Changes to a nanobody aimed at a bacterial type-4 uracil-DNA glycosylase

The target is a type-4 uracil-DNA glycosylase from bacteria, an enzyme that removes uracil from DNA.

Target sequence: MDSLTEIARQVSNCTDCPLNKTRTNTVPGDGPETASIMIIGEAPGYNEDQQGRPFVGAAGRLLDQLLRSIDMKREEVFITNTVKCRPINNRDPLLDETAACKKYLDRQINLISPQVIVTLGRYALSAFMPNAKISNVRGIAQNVNNQIVFPIYHPAAALRQNKFRQIISEDMQKLSTLLNSKGDPGPDDNDPKSQQLSMF

Starting nanobody, numbered like the target sequentially from its first residue: QVQLQESGGGLVQPGGSLRLSCAASGSTIINNNVGWYRQAPGKQREPVAISKRNGYLNYAEPVKGRFTISRDNAQNKVYLQMNSLKPEDTAVYYCWLLVGITRVESWGQGTQVTVSS

Computed backbone of the complex, before any changes:
Amino acid sequence: MDSLTEIARQVSNCTDCPLNKTRTNTVPGDGPETASIMIIGEAPGYNEDQQGRPFVGAAGRLLDQLLRSIDMKREEVFITNTVKCRPINNRDPLLDETAACKKYLDRQINLISPQVIVTLGRYALSAFMPNAKISNVRGIAQNVNNQIVFPIYHPAAALRQNKFRQIISEDMQKLSTLLNSKGDPGPDDNDPKSQQLSMF
Amino acid sequence: QVQLQESGGGLVQPGGSLRLSCAASGSTIINNNVGWYRQAPGKQREPVAISKRNGYLNYAEPVKGRFTISRDNAQNKVYLQMNSLKPEDTAVYYCWLLVGITRVESWGQGTQVTVSS
Repeated sequence: MDSLTEIARQVSNCTDCPLNKTRTNTVPGDGPETASIMIIGEAPGYNEDQQGRPFVGAAGRLLDQLLRSIDMKREEVFITNTVKCRPINNRDPLLDETAACKKYLDRQINLISPQVIVTLGRYALSAFMPNAKISNVRGIAQNVNNQIVFPIYHPAAALRQNKFRQIISEDMQKLSTLLNSKGDPGPDDNDPKSQQLSMF
Repeated sequence: QVQLQESGGGLVQPGGSLRLSCAASGSTIINNNVGWYRQAPGKQREPVAISKRNGYLNYAEPVKGRFTISRDNAQNKVYLQMNSLKPEDTAVYYCWLLVGITRVESWGQGTQVTVSS
């Protein structure tokens, strides 16, 4: 049976693209297989490469604050990137690097089967909507092959400009509203027409 | 509250077939993950066949090609067709449901499957 543990093991030994030659540690992702939300960024940075964990630098700390603002804890979501190895000097990954790593992301998506995929930044968005401009689709739920994708700006953009922090914060509130509207009201209502919000 | 009721277990000879059924109430199976786990004597509970909400099917290696998981969304039921049964398939089989949005897992009481000559 496939599992997140098996994927992480294979990623740690992967040599399928040139990023393997310059990484310190692979960064397969963190979170439970039961996560309702999967958060997908672009690539590991320096701190992530050193620790083998996603989003542990300044952008990661902002991501934690954003999750808390909608009553979510980091351990309740699955966090990963489109590539699992750090590009030198934090350059953007090349198309062939992303393509070589895609098999792991696809398996993670299948195993988790999240209610919502949150993409962080344009490169993560392009894995799902290659022709979309992030400025046009951010903060709006998209249906991509029966998977809800919710694009937001990458938290790193907010580290330099306060306007992006405000935009991302507002988009997170829209995400919270989306999640509450999809709640299953539970067993006391067996009527298939009732899709009530979950309890507070 | 979610309730799961298994049926269809029993005693069967090697090479035989059984079909397990799980009736769910208190939540729909559509849009949720469902599946079957088993526990053999003296072993830990292990996954057998999982049907993810997105249609992805994940089978344990020992059962691939012999077992088939399926759904009936209209009746809110999950099935496990078990063919070419072997003595090592002897276990209590448990229905499992994960409500994705709340991340709440539910388990049935289990049904015994015994494969012996």

All structures and all effects on binding described here come from computation; none has been measured at the bench.

The first design carries Y59I/G100A/I101R, measured against the starting nanobody as the baseline. Y59, in CDR2, only brushes the target's M1, and G100, in CDR3, lies lightly against the target's S36 and Q115. Its neighbour I101 has a fuller contact, covering the target's Q115, K182 and G183. The design ranks better than the baseline and replaces it. The contacts hardly explain this: I59 and A100 touch what their predecessors touched, and R101 keeps Q115 and G183 but no longer rests on K182. An arginine may suit this polar, exposed patch better than an isoleucine, but the three changes came together and cannot be separated.

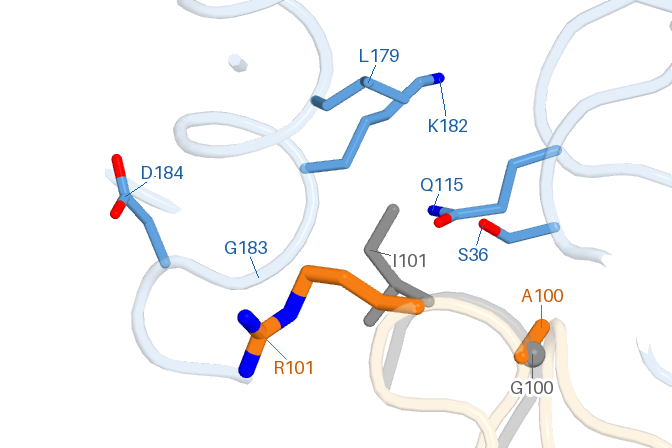
Close-up of I101R and G100A, with the old side chains in gray, the new ones in orange and the target's S36, Q115, L179, K182, G183 and D184 in blue. In every panel, a dashed line is a polar contact in that particular model; the text follows the consensus of the predictions, so the two can differ.

The next design makes N54L/R103H. In the baseline, N54 in CDR2 hydrogen-bonds to the target's N110 and S113, while R103 in CDR3 hydrogen-bonds to both the backbone and the side chain of the target's T34 and lies against T34 and A35. Predicted affinity falls steeply, and the model no longer places the binder with any confidence, so the baseline stands. A likely reason is lost polarity, since leucine's side chain cannot form the hydrogen bonds that asparagine's does. How much of the damage belongs to the histidine is unknown.

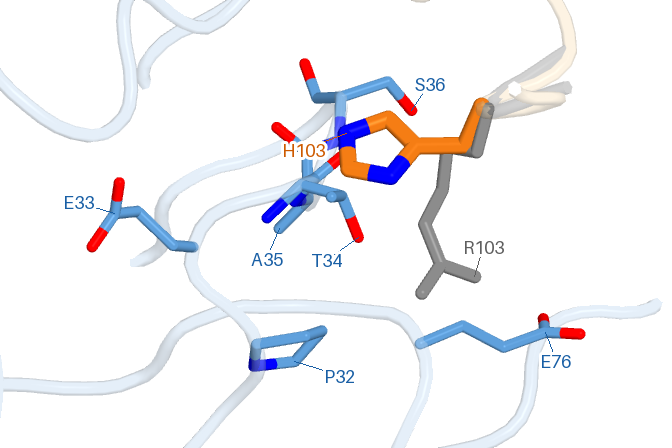
Close-up of R103H, laid onto the earlier design's pose, with the target's P32, E33, T34, A35, S36 and E76.

N33V/I59M/A100D follows. All three old residues make only light contact: N33 in CDR1 with the target's I112 and S113, I59 with M1, and A100 with S36 and Q115. The predicted effect is strongly negative; no reliable placement emerges, and the baseline is kept. Such slight contacts do not account for so large a drop. The new negative charge at position 100 or the loss of a polar group at position 33 might contribute, but this design cannot say which matters.

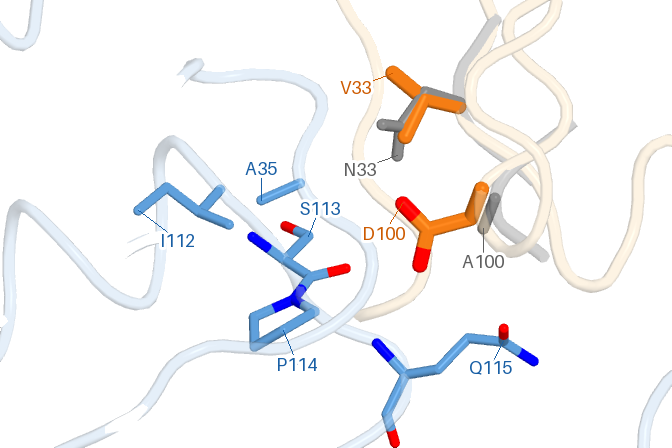
Close-up of A100D and N33V, laid onto the earlier design's pose, with the target's A35, I112, S113, P114 and Q115.

Y56Q/N58W alters two CDR2 residues at one edge of the interface. Y56 lays its ring against the target's N110, and N58 rests on M1 while hydrogen-bonding to the backbone of D2. By the score this design is far inferior to the baseline, which remains in place, and the binder's position becomes uncertain. Glutamine has no aromatic ring to cover N110, and tryptophan is much bulkier than asparagine, so either change could be responsible.

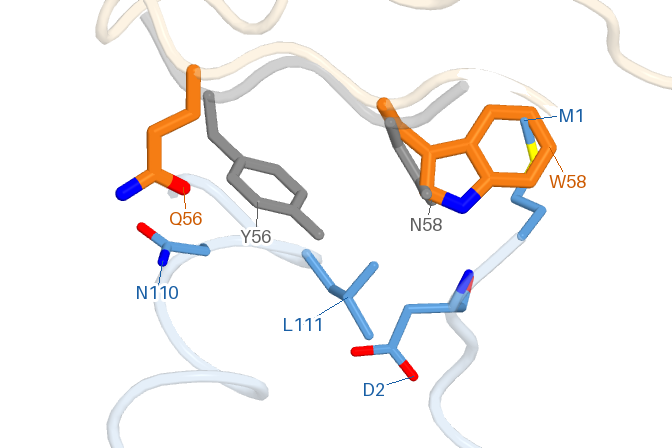
Close-up of N58W and Y56Q, laid onto the earlier design's pose, with the target's M1, D2, N110 and L111.

N58E tests the second of those positions alone. The residue being replaced is the same asparagine, in contact with the target's M1 and bonded to the backbone of D2. Again the design ranks far worse, with no dependable pose, and the baseline does not change. Here the single change carries the whole effect. Glutamate is longer than asparagine and negatively charged, and the target's D2 is also negative, so repulsion is a plausible cause.

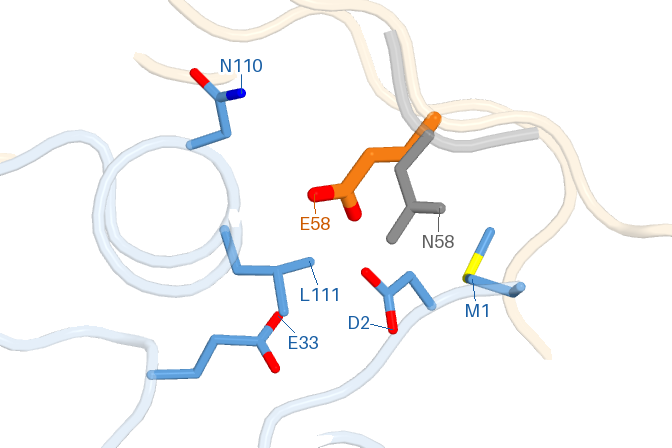
Close-up of N58E, laid onto the earlier design's pose, with the target's M1, D2, E33, N110 and L111.

The S27G/N33H design changes two CDR1 residues. S27 has no steady contact with the target, and N33 just grazes the target's I112 and S113. Predicted affinity rises, and this design becomes the new baseline. G27 still touches nothing, whereas H33 now sits firmly against S113, probably because its larger aromatic ring covers more of the surface. The gain comes even though the binder's K52 gives up its salt bridge with the target's E33 and its contact with L111.

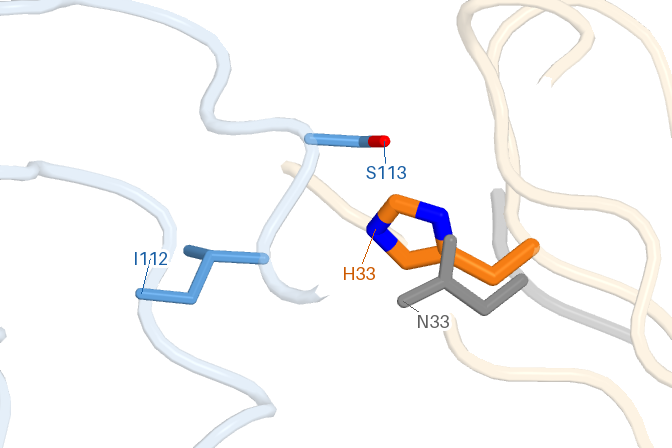
Close-up of N33H, with the target's I112 and S113.

G27R/R53S/N58D is built on that new baseline. G27 is free of the target. R53, in CDR2, lies across the target's S113 and Q115 and hydrogen-bonds to the backbone of P114; N58 touches M1 and D2 and bonds to the backbone of D2. The design is much inferior by the score, its pose is not trustworthy, and the baseline holds. Serine is probably too short to replace arginine's reach, though aspartate also puts a negative charge beside D2, and the design does not separate the two.

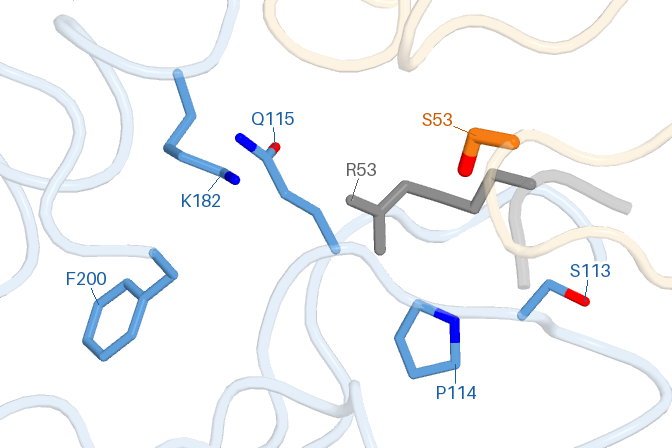
Close-up of R53S, with the target's S113, P114, Q115, K182 and F200.

H33T changes only the histidine that rests against the target's S113. Predicted affinity drops sharply, and the baseline is retained. T33 finds no lasting contact, most simply because threonine is smaller and has no ring. K52 recovers its salt bridge with the target's E33 and its contact with L111, while R103 loses its hydrogen bond to the T34 side chain. The recovered salt bridge evidently does not make up for the rest.

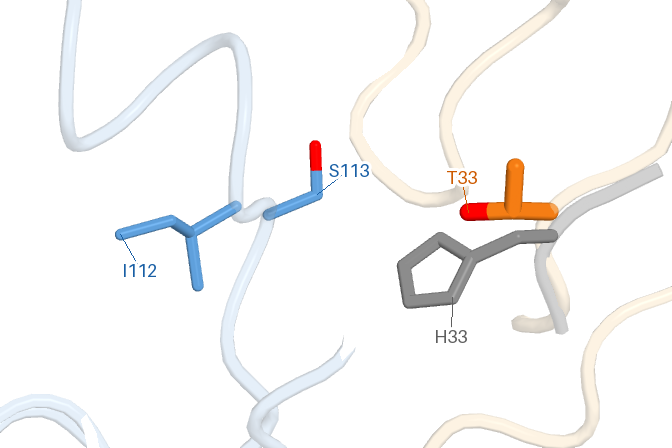
Close-up of H33T, with the target's I112 and S113.

In G27S/K52Y/A100G, G27 again has no partner on the target. K52, in CDR2, hydrogen-bonds to the backbone of the target's L111 and lies against I112 and S113, and A100 rests on Q115. The design ranks far worse, so the baseline is unchanged. S27 touches nothing, G100 makes only light contact with S36 and Q115, and Y52 covers L111 and S113 without the hydrogen bond. H33 gains a bond to the backbone of I112. Losing lysine's positive charge and its hydrogen bond may be the main cost, but the other two changes cloud the picture.

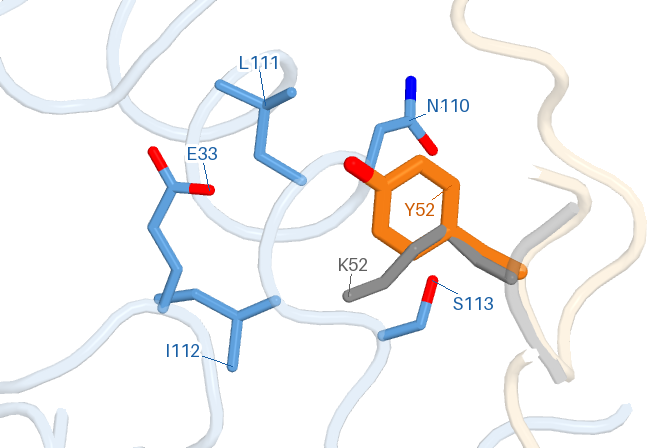
Close-up of K52Y, with the target's E33, N110, L111, I112 and S113.

G26R/N32W/A100Y brings in three larger side chains. Neither G26 nor N32, both in CDR1, has a steady contact in the baseline, while A100 lies against the target's Q115. The predicted effect is strongly negative, and the baseline stays. Y100 now spreads over S36, Q115 and D184, W32 grazes D184, and R26 touches nothing. The whole binder shifts: K52 regains E33 and L111, but H33 loses S113, and R53 loses both S113 and Q115. The added bulk probably pushes the loops out of their earlier fit.

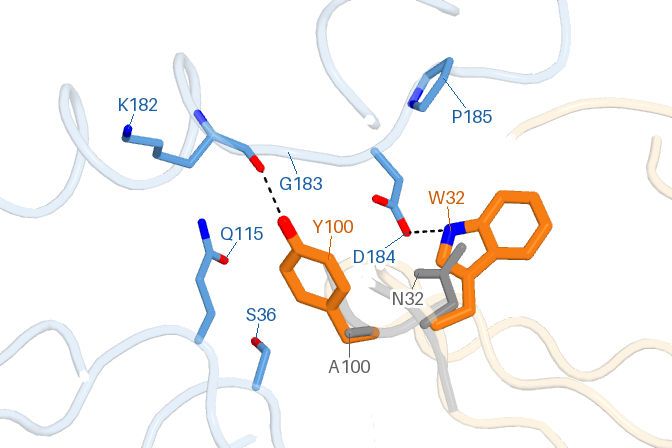
Close-up of A100Y and N32W, with the target's S36, Q115, K182, G183, D184 and P185.

G27Y/K52R/L98I starts from a G27 without contacts, a K52 bonded to the backbone of the target's L111 and resting on I112 and S113, and an L98 in CDR3 that covers the target's T34. By the score the result is far inferior, and the baseline survives. Yet the new contacts look generous: Y27 reaches L197, R52 pairs with E33 and keeps its bond to L111, and I98 still covers T34. Nothing in these contacts explains the loss.

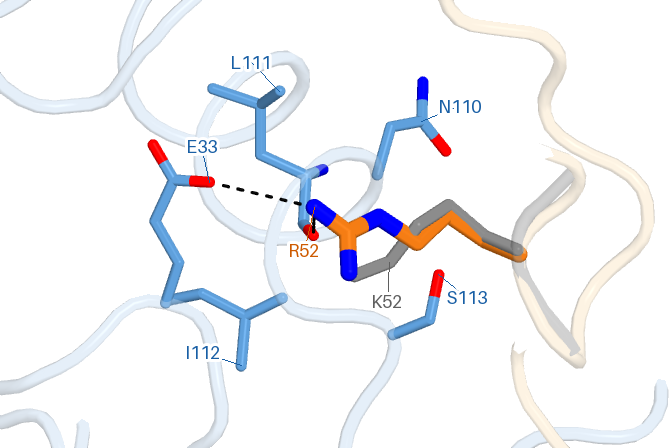
Close-up of K52R, with the target's E33, N110, L111, I112 and S113.

N54S is a single change to the CDR2 asparagine that hydrogen-bonds to the target's N110 and S113 and also rests on S113. This design is superior by the score and becomes the baseline. S54 keeps only the hydrogen bond to S113, so the count of contacts does not explain the gain. Perhaps the smaller side chain simply fits more easily while staying polar.

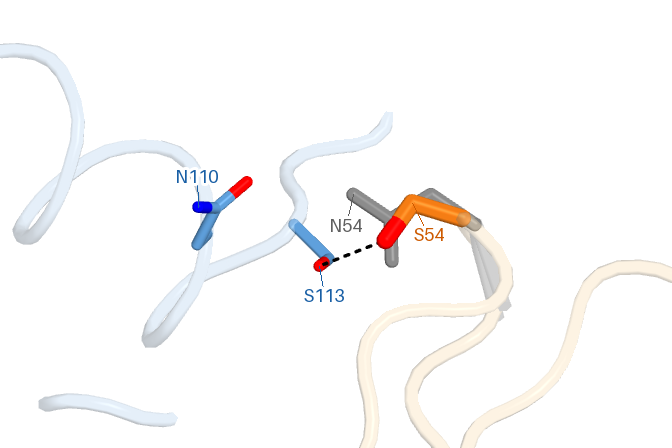
Close-up of N54S, with the target's N110 and S113.

With G27H/L98Q, the contact-free G27 and the L98 that covers the target's T34 are both replaced. Predicted affinity falls, though less severely than in many of the other designs, and the baseline is kept. H27 touches nothing and Q98 still lies against T34. A polar glutamine may be less at ease there than leucine, but the contacts give no clear answer.

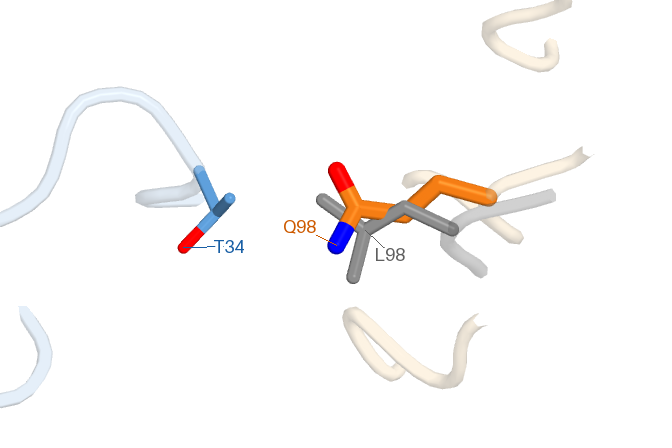
Close-up of L98Q, with the target's T34.

H33R returns to the histidine that sits on the target's S113, this time alone. The design ranks far worse, without a confident pose, and the baseline is not replaced. Arginine is longer than histidine and carries a full positive charge, so it may not settle in a space that suits a compact ring.

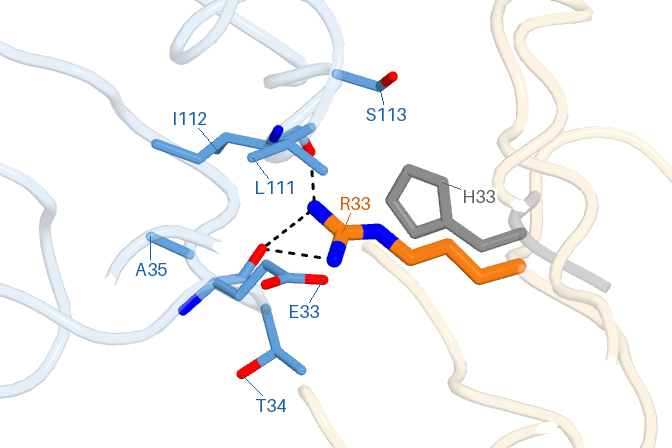
Close-up of H33R, with the target's E33, T34, A35, L111, I112 and S113.

G26F/R53L/Y56Q replaces a G26 with no contacts, an R53 that spans the target's S113 and Q115 and bonds to the backbone of P114, and a Y56 that covers N110 and L111. The predicted effect is strongly negative, the pose is lost, and the baseline remains. Leucine cannot make arginine's hydrogen bond and glutamine lacks tyrosine's ring, so both are plausible causes.

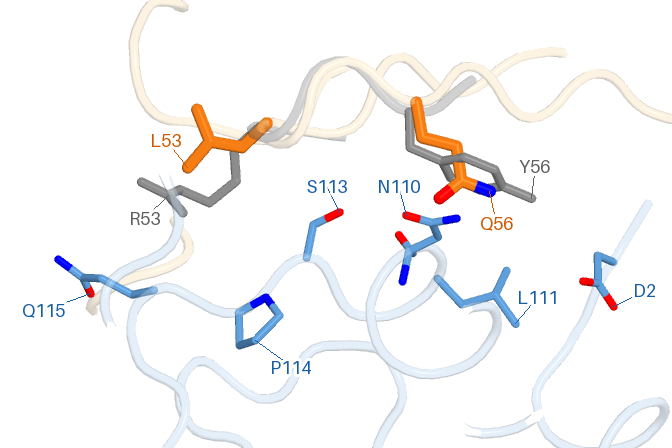
Close-up of R53L and Y56Q, laid onto the earlier design's pose, with the target's D2, N110, L111, S113, P114 and Q115.

The best design overall is therefore the one completed by N54S, which carries Y59I/G100A/I101R/S27G/N33H/N54S and ranks far better than the starting nanobody.

Final sequence: QVQLQESGGGLVQPGGSLRLSCAASGGTIINNHVGWYRQAPGKQREPVAISKRSGYLNIAEPVKGRFTISRDNAQNKVYLQMNSLKPEDTAVYYCWLLVARTRVESWGQGTQVTVSS

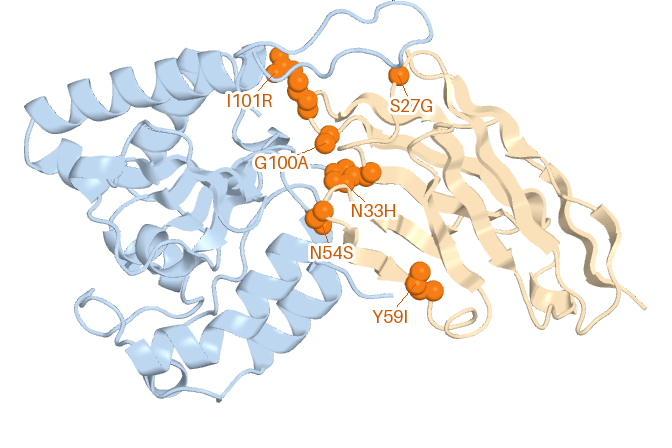
The whole final complex, with the target in pale blue, the binder in pale orange and the side chains that differ from the start as orange spheres.

For this target, the predictions favor a binder whose CDR2 lies along the target's 110–115 stretch and reaches M1 and D2, with CDR1 and CDR3 adding contacts on either side. The clearest lessons come from single changes. Position 33 wants histidine against the target's S113; threonine and arginine are both much worse. Position 54 favors a small polar residue, serine over asparagine. Position 58 wants a neutral asparagine beside D2, and glutamate is to be avoided; aspartate and tryptophan also appear only in poor designs, though never alone. Other lessons are less certain because changes came together. Arginine at 53, tyrosine at 56 and arginine at 103 are best kept for their contacts with S113 to Q115, N110 and L111, and T34. Lysine at 52 and leucine at 98 also look worth keeping, although the contacts do not show why arginine or isoleucine should fail there. At 101, arginine ends up touching Q115, N180 and K182 and bonding to the backbones of L179 and N180, which makes it a reasonable choice. Alanine at 100 is the safest option seen, since aspartate, glycine and tyrosine there all belong to designs that rank far worse. Finally, bulky residues at 26 and 27 have shown no predicted benefit, even when one of them reaches the target.